Designing a minibinder against a Burkholderiales HotDog domain protein

The target is an acyl-CoA thioesterase-like N-terminal HotDog domain-containing protein from Burkholderiales, or possibly one domain of it.

Target sequence: MSDSNYFTRMQRGLASAPAVAGLLGGVVRVADLVAGTLESDYIATRAFLNPAGQVQGGMLGAMLDDVTAMLVTATLADGEFCTTLNLNLSFLRPAQAGPLLGRARLERRGRNVCNVVGELRQDGQVVAIATAICMLVRPA

Starting binder, 70 residues: SPPEEQALQSMRLVLEIVPGGDETYERLKKAKSDDELRAAIAEVLPQFSPSVQESIAAILKRLEAARAAQ

A model of the two together, with the target as the first chain:
């Protein structure tokens, strides 16, 4: 009778993760919807490196877009989805190939728009941060 | 299973960082026991930093759990 949402089914192995998660190595580690937080693991491969051998900022941006959008997605009913309207990034430290930890926190949930903040960490250091504006889309 | 597929994808991506990682990944796909998984990982683990080794250990635990649930 009670419908689980897409996020819950994905976490239980009953629905596939988005294809982009496969590219980024994205796996939700923990979600706390009371606190409005979510953490995901990511993996930067050698394909993500710029000529200086550091992870390209755009790929860190993709991880931050994913973790912030995933937090919003975890709060949605079936048939709802979110789309990112704005993603503002600051790159604080170079990142290397390898694992990264993404964290998101819901700053505000309005009827149609969510404000979310995100950060990426590598080796205990924050390498990038984001603010995201996500629009909620509902079926007709 | 989607949890196994996710753990394998994560392992494949981290193994791509070092030479010989593709071969280790193929061994993990074929492994029939947790002992075989651990043996394959042990051979490449020294090539990674301690922090990446912790991430690999976490991914391996997820893979073991996903296969045990099948």

The site combines glycine-rich stretches, where backbone is accessible, with nonpolar side chains and a few charges. The binder's first helix lies against target Gly13, Val27, Ile43, Thr45 and Ala97, while its fourth helix meets target Pro99 and Asp123. Every structure and effect here comes from comparing computer predictions, not from measurement. Each mutant is made from the best design so far, called the parent, and judged against it.

1. Binder Ile17, in the first helix, rests against target Ala97. What does changing Ile17 to Leu do? Result: Predicted affinity increases, and this mutant becomes the parent. Leu17 keeps the Ala97 contact and adds a hydrogen bond from its backbone to target Arg46, while binder Val14 eases off target Ile43. Moving the side chain's branch outward may let the backbone settle closer.

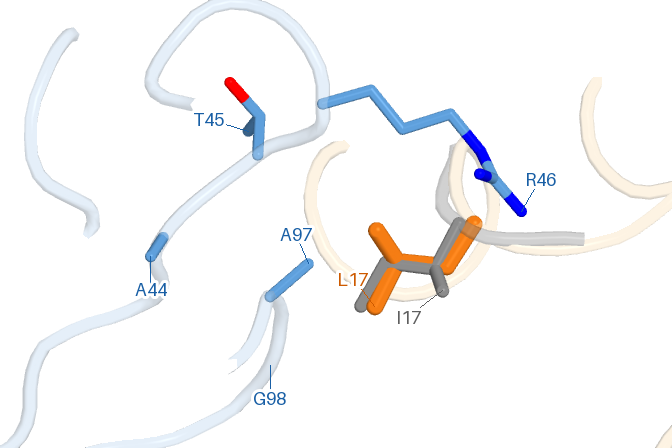
Ile17 to Leu beside target Arg46 and Ala97, with the old side chain gray, the new one orange and target residues blue. These views use one predicted model apiece and draw its polar contacts as dashes; the discussion ignores those that don't recur across predictions.

2. Binder Gln6 grazes target Ala17, Gly26 and Val27, Leu17 meets target Arg46 and Ala97, and Ser55 lies on target Pro99. What happens with Gln6 to Phe, Leu17 to Met and Ser55 to Met together? Result: Computed binding goes down sharply, and the parent stays. The binder has no reliable placement, so this mutant alone cannot show which substitution is responsible.

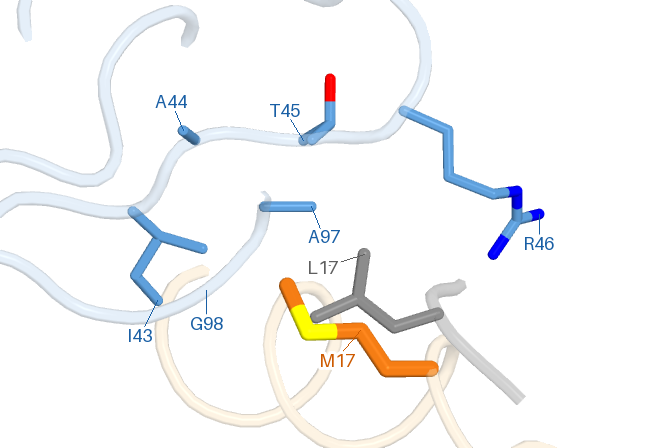
Leu17 to Met near target Thr45, Arg46 and Ala97.

3. Binder Ser10, in the first helix, only just reaches target Gly25, Val27 and Ile43. How does Ser10 to Gln fare? Result: The substitution is predicted to be harmless but brings no gain, and is not kept. Gln10 lies against all three residues and hydrogen-bonds to the Gly25 backbone. Binder Arg62 loses contact with target Val27, and the cost of ordering a longer polar side chain may offset the new bond.

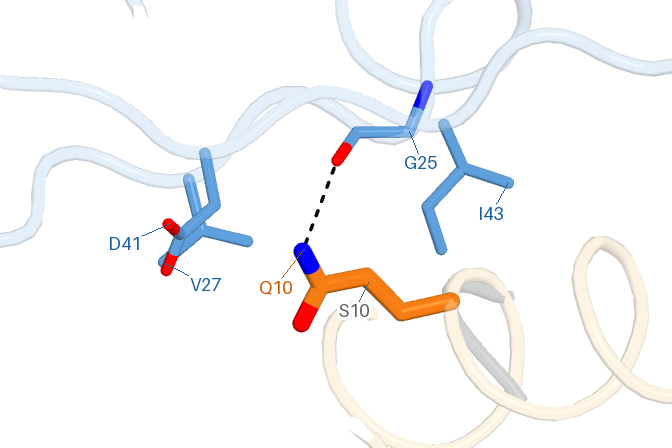
Ser10 to Gln with target Gly25, Val27 and Ile43.

4. Binder Gln6 still skims target Ala17, Gly26 and Val27. What does Gln6 to Phe do alone? Result: It is predicted to be very damaging and is dropped. No dependable binding arrangement emerges, so this substitution would suffice to explain the second mutant's loss. A rigid ring may not fit where the first helix passes the target's backbone.

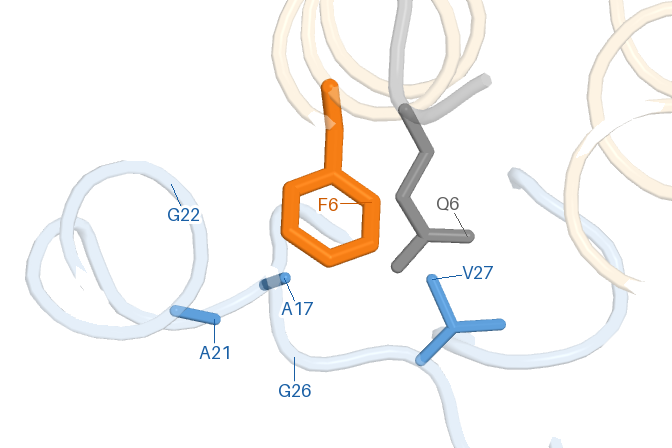
Gln6 to Phe among target Ala17, Gly26 and Val27.

5. Besides Gln6 and its light contacts, the binder has Glu16 brushing target Thr45 and Arg46, and Val52 against target Pro99. What follows from Gln6 to Lys, Glu16 to Tyr and Val52 to Leu? Result: Predicted affinity decreases greatly, leaving the parent in place. The mutant's position on the target is too uncertain to separate the effects of altered charge and added bulk.

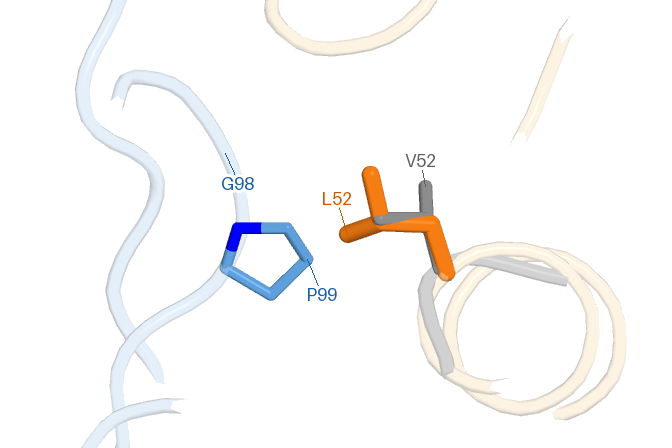
Val52 to Leu, laid onto the parent's pose, by target Gly98 and Pro99.

6. Binder Val14 makes only marginal contact with target Ile43. Does Val14 to Thr, which swaps a methyl group for a hydroxyl, matter? Result: The substitution is predicted to diminish binding, so valine stays. Thr14 touches Ile43 just as lightly, and the contacts do not explain the loss. A polar group may be less suited to the binder's own packing here.

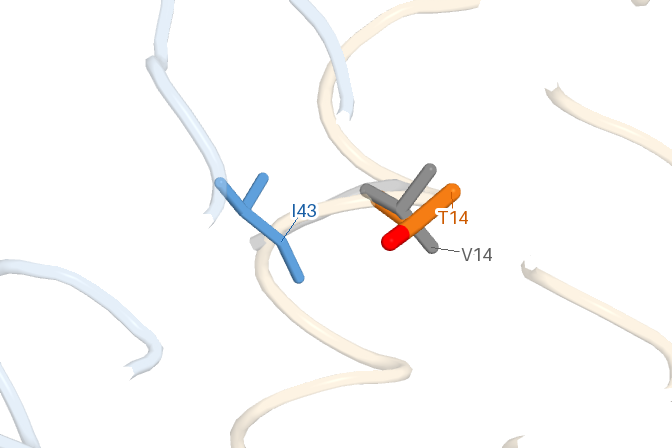
Val14 to Thr next to target Ile43.

7. Near the start of the first helix, binder Pro3 scarcely meets target Gly13. What is the effect of Pro3 to Leu? Result: Computed binding goes up, making this the new parent. Leu3 settles against target Arg12 and Gly13. Its longer nonpolar side chain probably covers surface that the compact proline ring cannot reach.

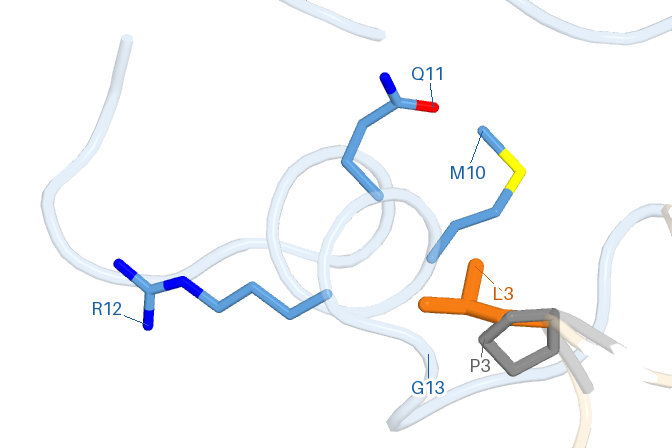
Pro3 to Leu beside target Arg12 and Gly13.

8. Binder Pro2 sits on target Gly13, Glu16 grazes target Thr45 and Arg46, and Ser55 contacts target Pro99. How do Pro2 to His, Glu16 to Trp and Ser55 to Ile fare together? Result: The combination is predicted to be very harmful and is discarded. The complex cannot be modelled with confidence. All three side chains grow, so crowding is plausible, but none can be singled out.

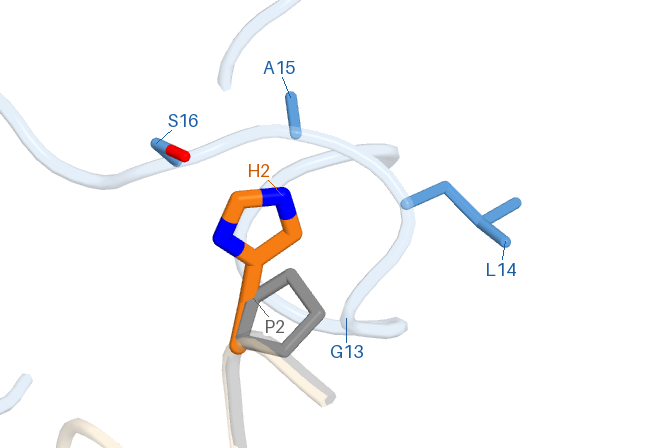
Pro2 to His, overlaid on the parent's pose, near target Gly13, Ala15 and Ser16.

9. Binder Leu13, in the first helix, nestles against target Ile43 and Thr45. What does Leu13 to Val do? Result: Predicted affinity decreases steeply, and leucine is retained. The mutant finds no convincing position on the target. Valine is shorter and less favorable in a helix, so it may fail to reach across this patch.

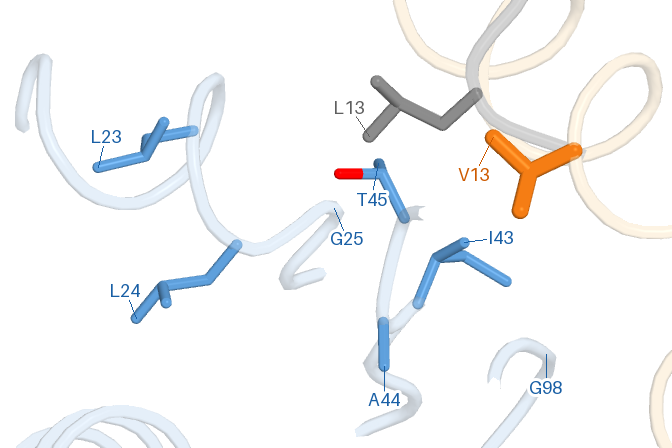
Leu13 to Val with target Leu23, Ile43 and Thr45.

10. In the parent that now carries Leu3, Ser10 still lightly touches target Gly25, Val27 and Ile43. How does Ser10 to Gln behave in this setting? Result: It is predicted to be tolerated, with essentially no change, and serine stays. Gln10 again contacts all three and bonds to the Gly25 backbone, this time with no loss elsewhere. Extra contacts evidently need not raise predicted affinity.

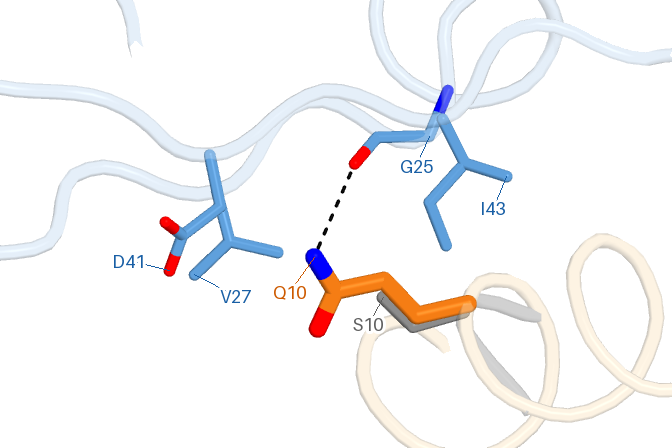
Ser10 to Gln near target Gly25, Val27, Asp41 and Ile43.

11. Binder Gln6 now leans on target Val27, Leu17 meets target Arg46 and Ala97, and Val52 rests on target Pro99. What comes of Gln6 to Tyr, Leu17 to Met and Val52 to Glu? Result: Computed binding goes down, and the parent stands. The binder shifts, with Tyr6 hydrogen-bonding to the backbone of target Ala21 and Gly26 and lying across their neighbors. Met17 contacts target Arg46 and Ala47, Glu52 forms a salt bridge with that arginine, and binder Gln47 and Ser51 gain hydrogen bonds. However, binder Leu13 leaves target Ile43 and Thr45 for Leu23, and binder Gln9 loses its bond to target Gly22. The new contacts seem not to repay those lost.

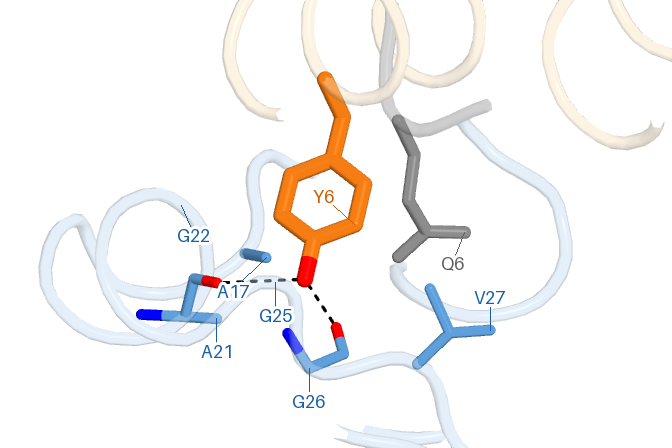
Gln6 to Tyr among target Ala21, Gly22, Gly26 and Val27.

12. In the fourth helix, binder Ser51 hydrogen-bonds to target Asp123. What happens on changing Ser51 to Leu? Result: This is predicted to diminish binding severely, so it is not adopted. No trustworthy placement remains. Leucine's side chain cannot donate a hydrogen bond, and it probably puts nonpolar bulk against a carboxylate that prefers a hydroxyl or water.

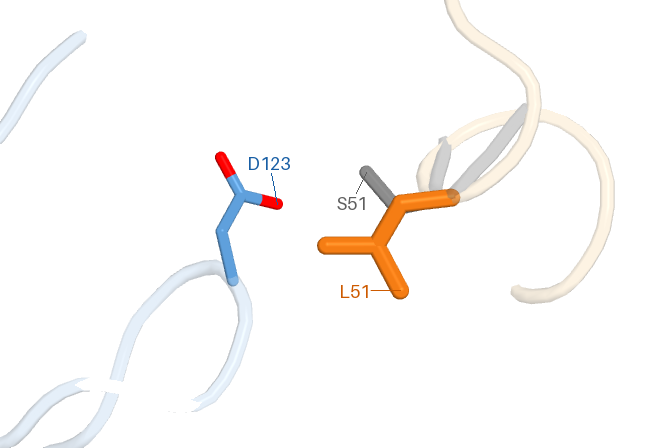
Ser51 to Leu, placed on the parent's pose, beside target Asp123.

13. Binder Leu13 covers target Ile43 and Thr45. How does the design respond to Leu13 to Gly? Result: Computed binding goes far down, and the parent is unchanged. Gly13 hardly reaches either residue, and binder Pro2 loses its contact with the target's own Gly13. Binder Val14 now meets target Ile43, and Glu16 bonds to the backbone of target Arg46. These gains apparently cannot replace leucine's packing, and glycine may also loosen the helix.

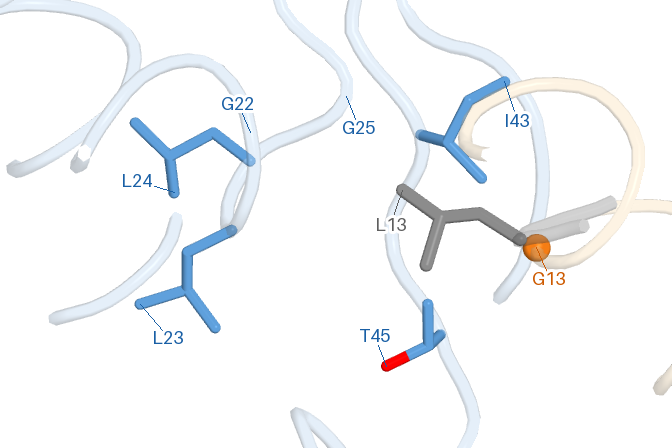
Leu13 to Gly facing target Ile43 and Thr45.

14. Binder Leu3 lies against target Arg12 and Gly13. What does Leu3 to Met bring? Result: The substitution is predicted to be harmful and is left behind. Met3 keeps the Gly13 contact but loses Arg12, suggesting that branched leucine fits this surface better than a slender, flexible chain.

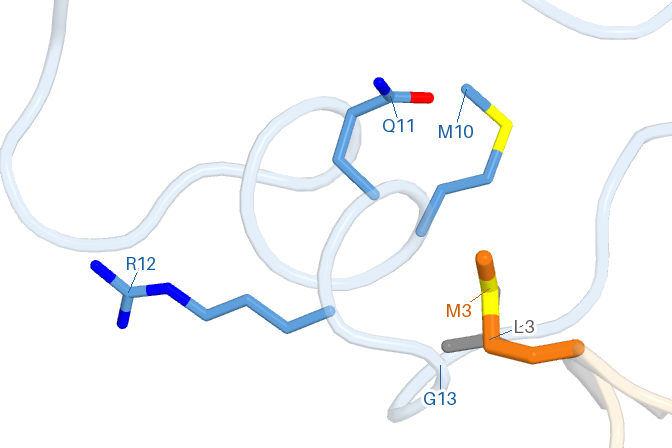
Leu3 to Met near target Gln11, Arg12 and Gly13.

15. Binder Gln9 touches target Gly22 and bonds to its backbone, Val52 sits on target Pro99, and Ala58 has no consistent target contact. What about Gln9 to Asn, Val52 to Thr and Ala58 to Leu? Result: Together they are predicted to boost binding, and all three pass into the parent. Asn9 keeps the hydrogen bond with less packing, Thr52 stays on Pro99, and Leu58 brushes target Arg29 and Asp41. Binder Arg62 gains a salt bridge with Asp41, although it also nears the positively charged Arg29. That bridge may contribute, but no single substitution can be credited.

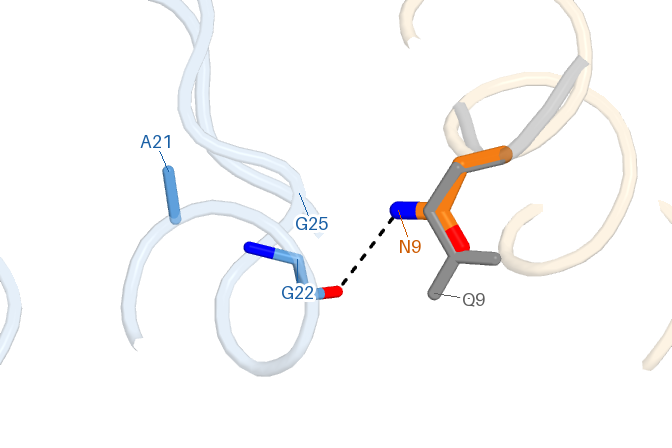
Gln9 to Asn beside target Ala21, Gly22 and Gly25.

16. Binder Leu3 contacts target Arg12 and Gly13, Leu13 covers target Ile43 and Thr45, and Arg62 lies on target Val27 while pairing with Asp41 near Arg29. What do Leu3 to His, Leu13 to Val and Arg62 to Met do together? Result: Predicted affinity decreases drastically, and none is kept. The binder's placement becomes uncertain. Leu13 to Val caused a similar loss alone in an earlier parent, so this says little about the other two.

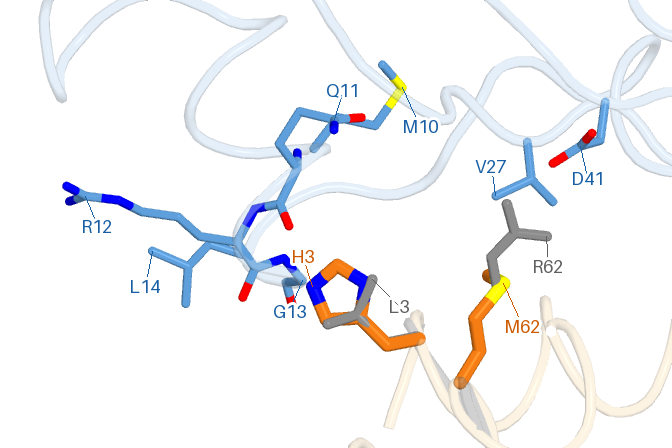
Arg62 to Met and Leu3 to His, laid onto the parent's pose, with target Arg12, Gly13, Val27 and Asp41.

The best design is mutant 15, which carries Pro3 to Leu, Gln9 to Asn, Ile17 to Leu, Val52 to Thr and Ala58 to Leu. Its computed binding is far better than that of the start, and its interface is modelled with confidence.

Final sequence: SPLEEQALNSMRLVLELVPGGDETYERLKKAKSDDELRAAIAEVLPQFSPSTQESIALILKRLEAARAAQ

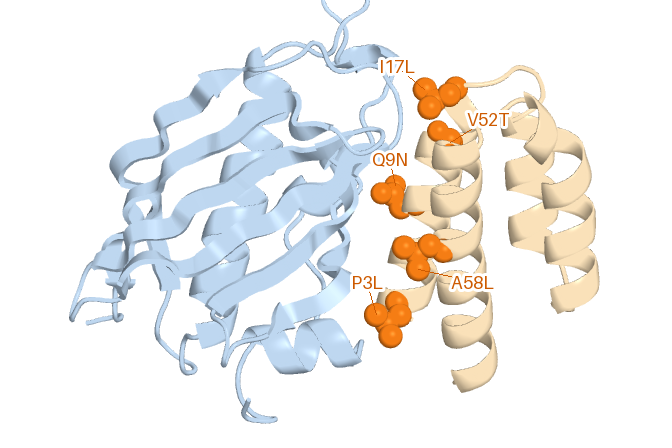
The whole final complex, with the target pale blue, the binder pale orange and side chains that differ from the start as orange spheres.

On the binder's first helix, the predictions favor leucine at three positions: 3 against target Arg12 and Gly13, 13 across target Ile43 and Thr45, and 17 on target Ala97 with its backbone bonded to Arg46. They also prefer valine to threonine at 14. On the fourth helix, they favor a small hydrogen-bond donor, Ser51, facing target Asp123. Binder Asn9, Thr52 and Leu58 are favored as a set, which preserves contact with target Gly22 and Pro99 and comes with a salt bridge from binder Arg62 to target Asp41.

The predictions argue against shortening binder Leu13, or placing phenylalanine at 6, methionine at 3 or leucine at 51. Enlarging several interface residues at once also fares poorly, as does gaining new contacts at the price of moving the first helix off target Ile43 and Thr45.